A bulky tryptophan is the most distinctive residue of this site on a DUF3301 domain-containing protein. It sits toward one end of a largely hydrophobic helix, with several arginines nearby. The binder is a 65-residue miniprotein that lays two helices against this surface.

Target sequence: MTPPGLLPLTLLAALAMAWWVNLRARAAALGRCRRVCTRRGVTLLDDTVALERYYLVRDATGRLRLGRVYRFEFNGPEQERGRGWVRLAGPVVVAVALERADGGADVEHPGTE

Starting binder: DEEIREMEKKIIKEMLKAQILIGKITVYLAAKNPGISEEEVKFFLRLNRAVIDFMEEQLEDLENE

Co-folded model of the target and the binder:
């Protein structure tokens, strides 16, 4: 009774927290993407922001954190469509890139904004 | 904004209190029911601790923002 009766509650709590963390991560990515796009004179396409992949990274304290990469698209000033990505380490955005047509990328690191 | 952040902190703190209580209830029930497998209780308490640690990490992240 004890483990089976309490296990669903613990799993639901874990899932709720994980879901909330994903929401916060997406919101942080979206907010940073908007800021970068505004500075670069391009228009972020909000509906295109989607999680591309997870990765693992250690933070400054050595703690293992879940990293996320979101892909997004934007319209340039002449309505040309561009693509970019944003990388997070835990709750912190660590890089935003806007891909250029020539295959290169303009990468910004938050702390040097 | 700041009001939303304070609400999130409060919610996580209440979730932490609830999860800690679940752990205490598990220990109490295991002591009152000697037929419960010690290995199952030990596994659940490890899982419960992992969930608590995850919640504490998120609260710490919010407090450092």
């Amino acid at each position: 009774m004890t483990p089976p009766g309490l296990l669903p509650l613990t799993l639901l709590a874990a899932l709720a927290m994980a879901w909330w963390v994903n929401l916060r991560a997406r919101a942080a990515a979206l907010g940073r993407c908007r800021r970068v796009c505004t500075r670069r004179g391009v228009t972020l396409l909000d509906d295109t922001v989607a999680l591309e992949r997870y990765y693992l990274v250690r933070d400054a304290t050595g703690r293992l954190r879940l990293g996320r990469v979101y892909r997004f698209e934007f319209n340039g000033p002449e309505q040309e469509r561009g693509r970019g990505w944003v990388r997070l380490a835990g709750p912190v955005v660590v890089a935003v890139a806007l891909e250029r047509a020539d295959g290169g990328a303009d990468v910004e690191h938050p702390g040097t904004e | 904004d700041e009001e939303i952040r304070e609400m999130e902190k409060k919610i996580i703190k209440e979730m932490l209190k609830a999860q800690i209580l679940i752990g205490k209830i598990t220990v109490y029930l295991a002591a009152k029911n000697p037929g419960i497998s010690e290995e199952e209780v030990k596994f659940f308490l490890r899982l419960n601790r992992a969930v608590i640690d995850f919640m504490e990490e998120q609260l710490e992240d919010l407090e450092n923002e």

All structures here are generated by modelling, and the effects on binding are computed from them, with nothing measured.

At the start, the binder covers the target helix from L6 to R24, including the tryptophan, W20. Acidic residues on its second helix reach target R63 and R65 on a neighboring strand. Each variant makes one change to the best design so far, and only a change that ranks higher is carried forward.

## Variant 1: F44H

F44H, on the binder's second helix, is predicted to strengthen binding greatly. The phenylalanine lies against target L6, L7 and T10. Histidine keeps all of these neighbors and adds a hydrogen bond to T10, so the gain plausibly comes from giving a polar partner to a threonine in greasy surroundings. Packing also shifts elsewhere, with binder F43 picking up target L7 and binder L47 reaching target L11. The change is kept.

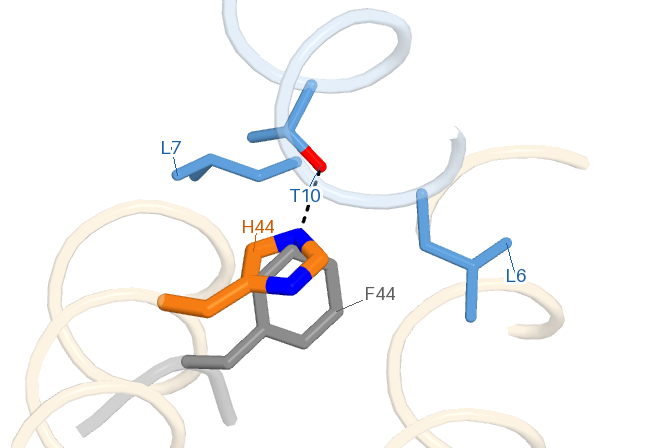
F44H beside target L6, L7 and T10, with the old side chain gray, the new one orange and target residues blue. In every panel, a dashed line is a polar contact in that particular model; the text goes by what most predictions agree on, which may be fewer bonds.

## Variant 2: L47F

With L47F, one turn along the same helix, the design ranks far lower. Leucine fits against target T10 and L11, whereas the phenylalanine variant has no reliable placement on the target. A rigid ring may be too large for this space.

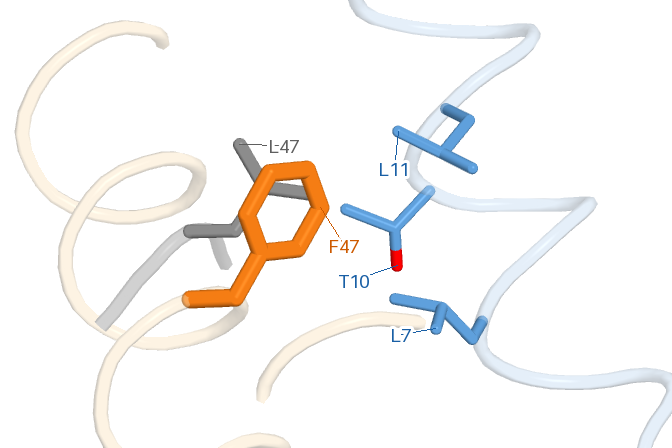
L47F overlaid on the earlier pose, with target L7, T10 and L11.

## Variant 3: F43M

The calculation strongly disfavors F43M, also on the second helix. The original ring rests on target L7, and with methionine the model cannot settle on a bound arrangement. A flexible chain may be a poor substitute for that broad, flat surface.

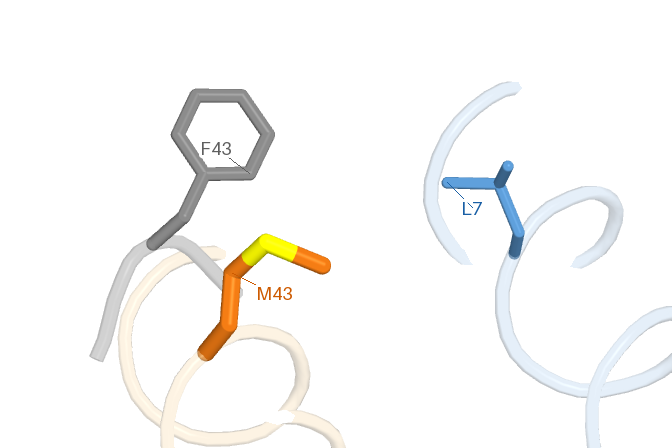
F43M next to target L7.

## Variant 4: D61W

D61W, near the end of the second helix, is expected to hurt badly. Aspartate forms a salt bridge with target R65 and touches target P91. Tryptophan removes the charge and adds considerable bulk, and either could explain why no convincing complex emerges.

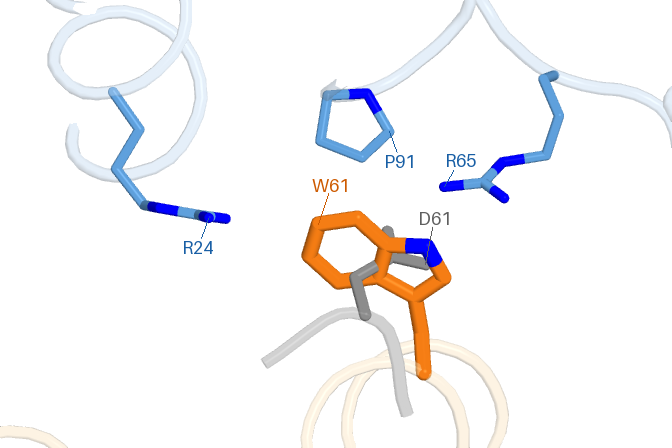
D61W superimposed on the earlier pose, among target R24, R65 and P91.

## Variant 5: I36L

The modelled interaction gets much weaker with I36L, in the loop between the binder's helices. Isoleucine touches target M1 and T2, while the leucine variant cannot be placed with confidence. The two side chains are the same size, so their different branching may matter to the shape of the loop.

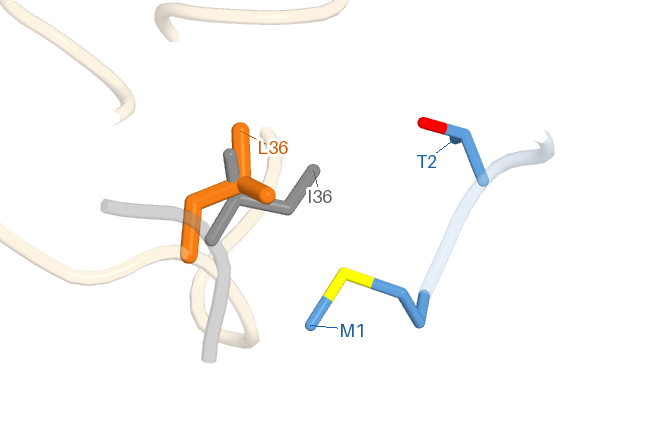
I36L laid onto the earlier pose, near target M1 and T2.

## Variant 6: E65S

Changing the binder's last residue with E65S leaves the ranking about the same. Glutamate's salt bridge to target R24 disappears and serine finds no lasting partner, though binder L62 now leans on that arginine. This terminal ion pair appears dispensable. The best design so far still carries only F44H.

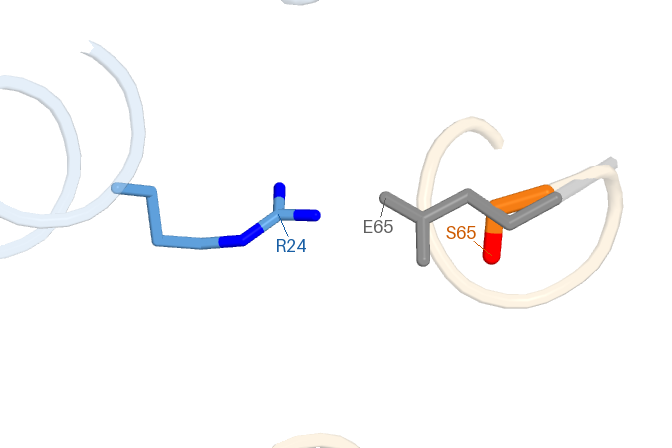
E65S alongside target R24.

## Variant 7: I36A

Back in the loop, I36A ranks far lower. Alanine removes most of the side chain that meets target M1 and T2, and the docking becomes uncertain. Like leucine, it lacks isoleucine's branch at the beta carbon, which could be what this position needs.

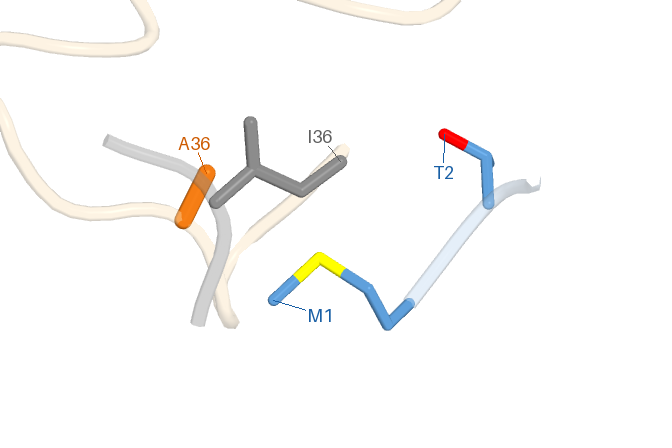
I36A placed on the earlier pose, with target M1 and T2.

## Variant 8: L29I

L29I, on the first helix, makes no real difference to predicted binding. Leucine only grazes target L6, and isoleucine settles against target P3. That contact at the edge of the site seems to add little, and the change is not kept.

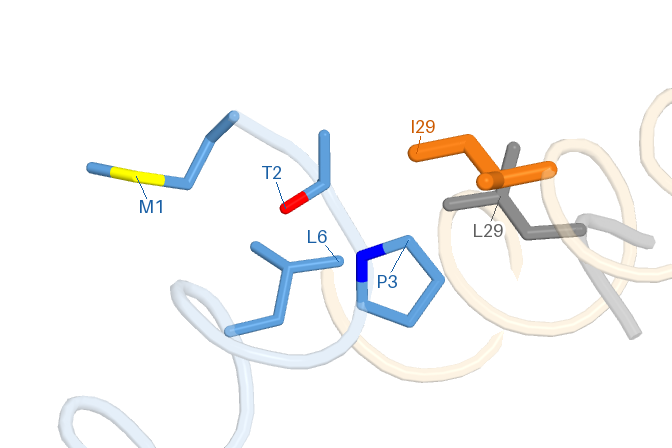
L29I with target M1, T2, P3 and L6.

## Variant 9: M15Q

M15Q, midway along the first helix, is predicted to weaken binding sharply. Methionine nestles against target M17, but glutamine merely brushes target A13, and binder Q19 loses its packing against target T10. Binder I12 gains contact with target M17, apparently without making up the difference. A polar amide probably suits this hydrophobic stretch poorly.

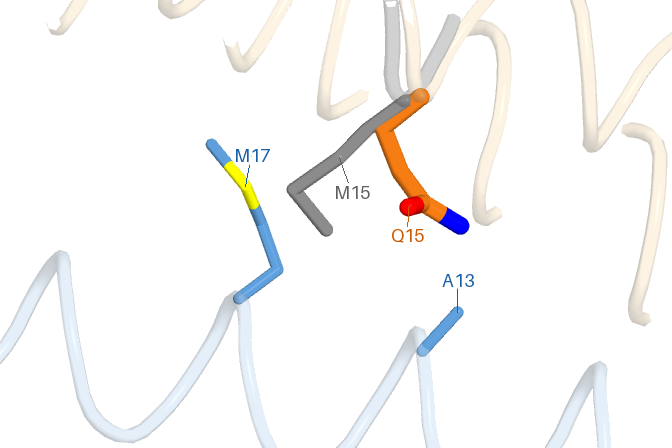
M15Q near target A13 and M17.

## Variant 10: F54V

The calculation is roughly indifferent to F54V on the second helix. Phenylalanine spans target M17 and V21, while valine reaches only M17. Other contacts come and go: binder Q58 gains a hydrogen bond to target R24, for example, and binder L62 leaves target W20. These shifts may cancel out, and phenylalanine stays.

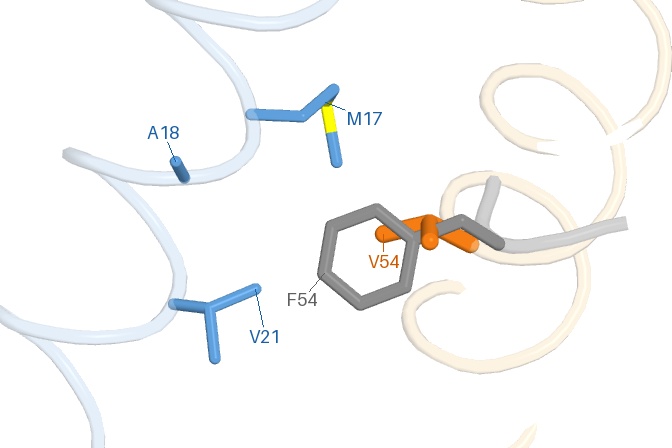
F54V facing target M17, A18 and V21.

## Variant 11: L47Y

L47Y is heavily disfavored by the calculation. Where leucine fits against target T10 and L11, tyrosine yields no dependable complex. Phenylalanine behaves the same way, which points to the aromatic ring as the likely problem, with or without a hydroxyl.

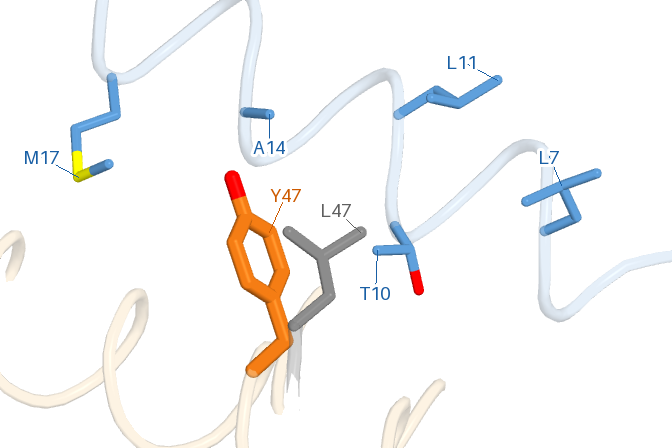
L47Y with target L7, T10, L11, A14 and M17.

## Variant 12: E8P

Putting E8P into the first helix makes the modelled interaction far weaker. Glutamate both lies against target W20 and hydrogen bonds to it. Proline's side chain cannot make that bond and tends to disrupt helices, so either effect could account for the lack of a well-defined pose.

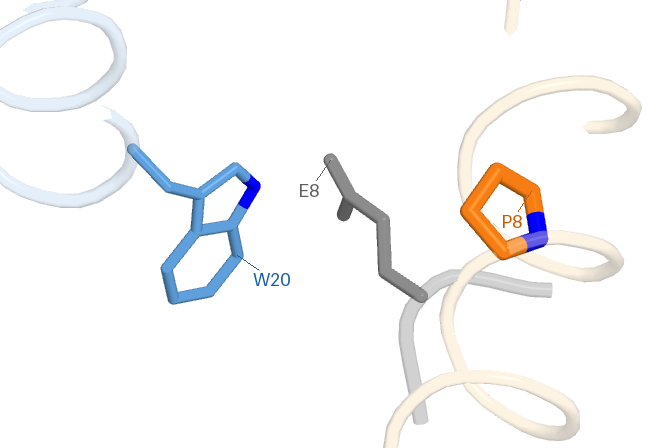
E8P overlaid on the earlier pose, beside target W20.

## Variant 13: E60D

E60D, late in the second helix, ranks about level with the best design so far. Both acids form a salt bridge with target R63, whose long side chain can presumably adjust to the shorter partner. Binder F43 loses contact with target L7 at no evident cost, so that contact alone may not explain the F43M result.

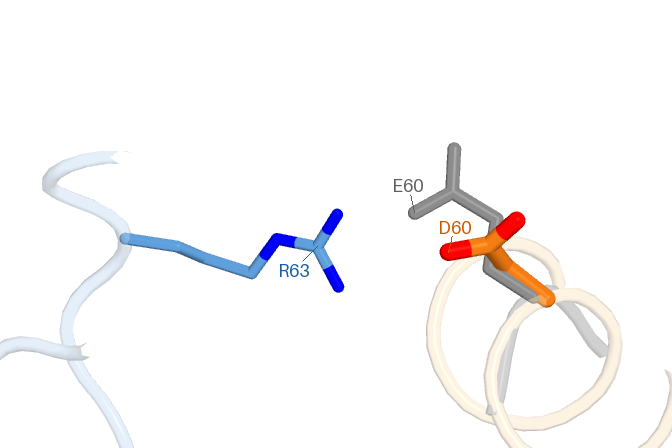
E60D next to target R63.

## Variant 14: E65D

At the binder's tip, E65D is expected to hurt. Aspartate keeps the salt bridge to target R24, and the only loss is between binder I36 and target M1. The neutral E65S loses that too, so the contacts do not explain this result.

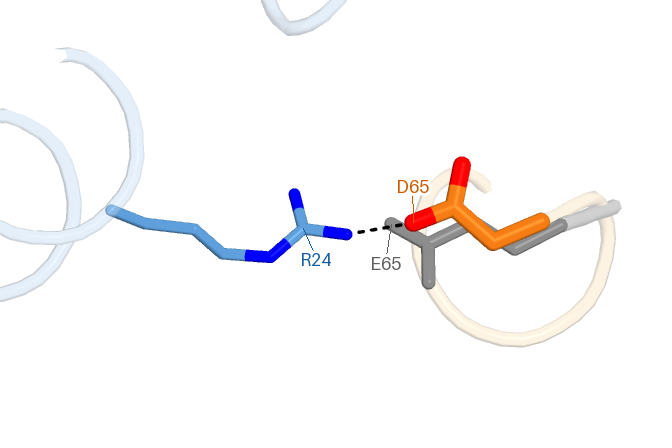
E65D beside target R24.

## Variant 15: E57L

The modelled interaction gets stronger with E57L on the second helix. Glutamate touches target R63 and R65 and forms a salt bridge with the latter, while leucine simply rests against R65. Arginine has a hydrocarbon stem that can suit a nonpolar neighbor, and binder D61 still pairs with its charge. Leucine may therefore cover it without the cost of stripping water from another acid. The best design so far now carries F44H and E57L.

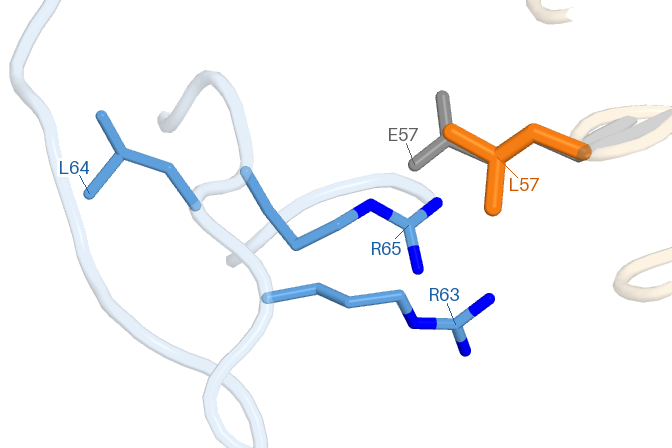
E57L with target R63, L64 and R65.

## Variant 16: M55Q

M55Q, on the same helix, is predicted to weaken binding severely. Methionine contacts target M17, and with glutamine no trustworthy pose is found. As with M15Q, the likely cause is a polar group placed where the target offers a nonpolar surface.

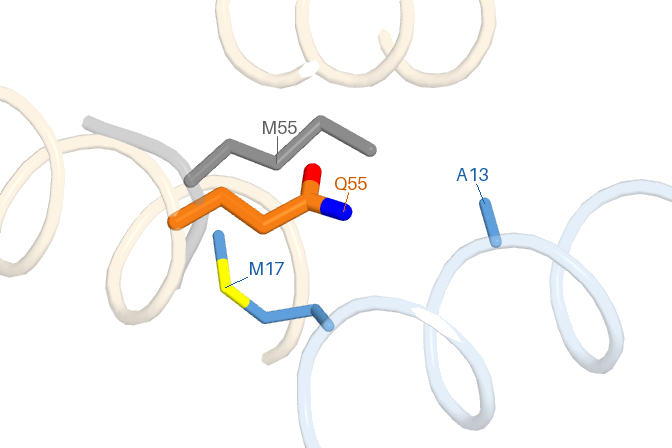
M55Q near target A13 and M17.

## Variant 17: K42R

The ranking hardly moves with K42R, early in the second helix. Neither lysine nor arginine makes a persistent contact with the target, and the positive charge is preserved. Lysine stays.

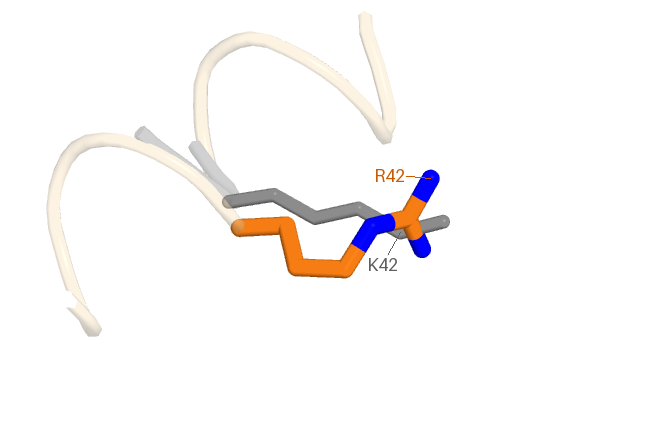
K42R, with no target residue close enough to draw.

## Variant 18: I36V

I36V leaves predicted binding essentially unchanged and is not carried forward. In the best design so far, this loop isoleucine no longer holds a steady target contact, while valine touches target P3. Valine shares the beta branch that leucine and alanine lack, which suggests a role in loop shape. The comparison is imperfect, because those two variants lack E57L.

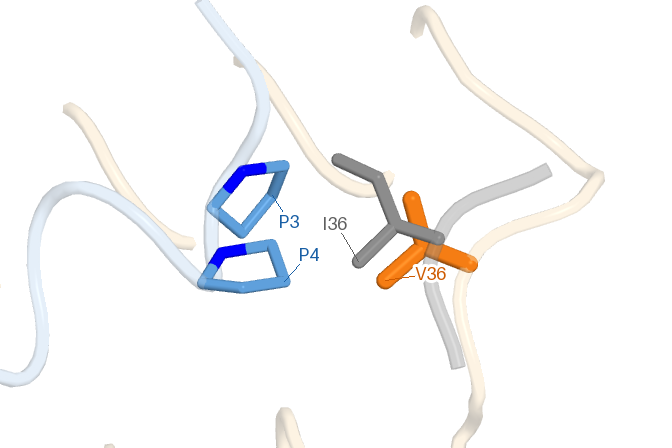
I36V beside target P3 and P4.

## The best design and what the target wants

The best design overall combines F44H and E57L, ranks far higher than the start, and has a confidently predicted interface.

Final binder: DEEIREMEKKIIKEMLKAQILIGKITVYLAAKNPGISEEEVKFHLRLNRAVIDFMELQLEDLENE

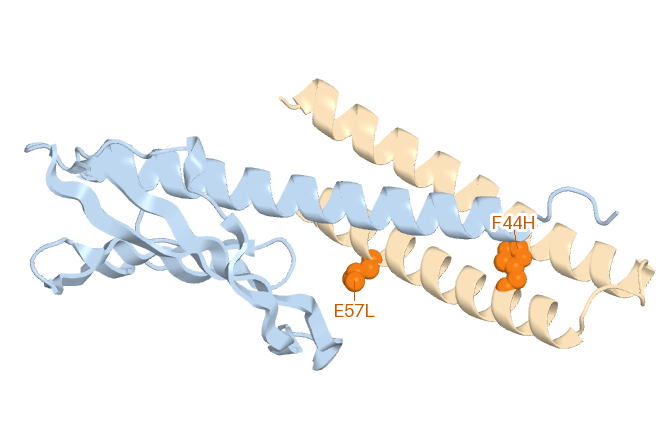
The whole final complex, with the target pale blue, the binder pale orange and the side chains from F44H and E57L as orange spheres.

The predictions favor a hydrophobic face along the target helix, with polar groups where the target can answer them. Target T10 is the clearest case: histidine at binder position 44 supplies both packing and a hydrogen bond, alongside another bond from binder Q19. Nearby, the binder does best with phenylalanine at 43 and leucine at 47, where both aromatic replacements are strongly disfavored.

Around target M17, the calculation prefers methionine to glutamine at binder positions 15 and 55, while position 54 tolerates the smaller valine. Facing target W20, binder position 8 fares much better as a hydrogen-bonding glutamate than as proline.

At target R63 and R65, the favored arrangement mixes charge and packing: leucine at binder position 57, either acid at 60, and aspartate rather than tryptophan at 61. Binder position 65 accepts serine, although aspartate ranks lower, and conservative changes at 29 and 42 matter little. In the binder's loop, the predictions support keeping a beta-branched isoleucine or valine at 36 and avoiding leucine or alanine.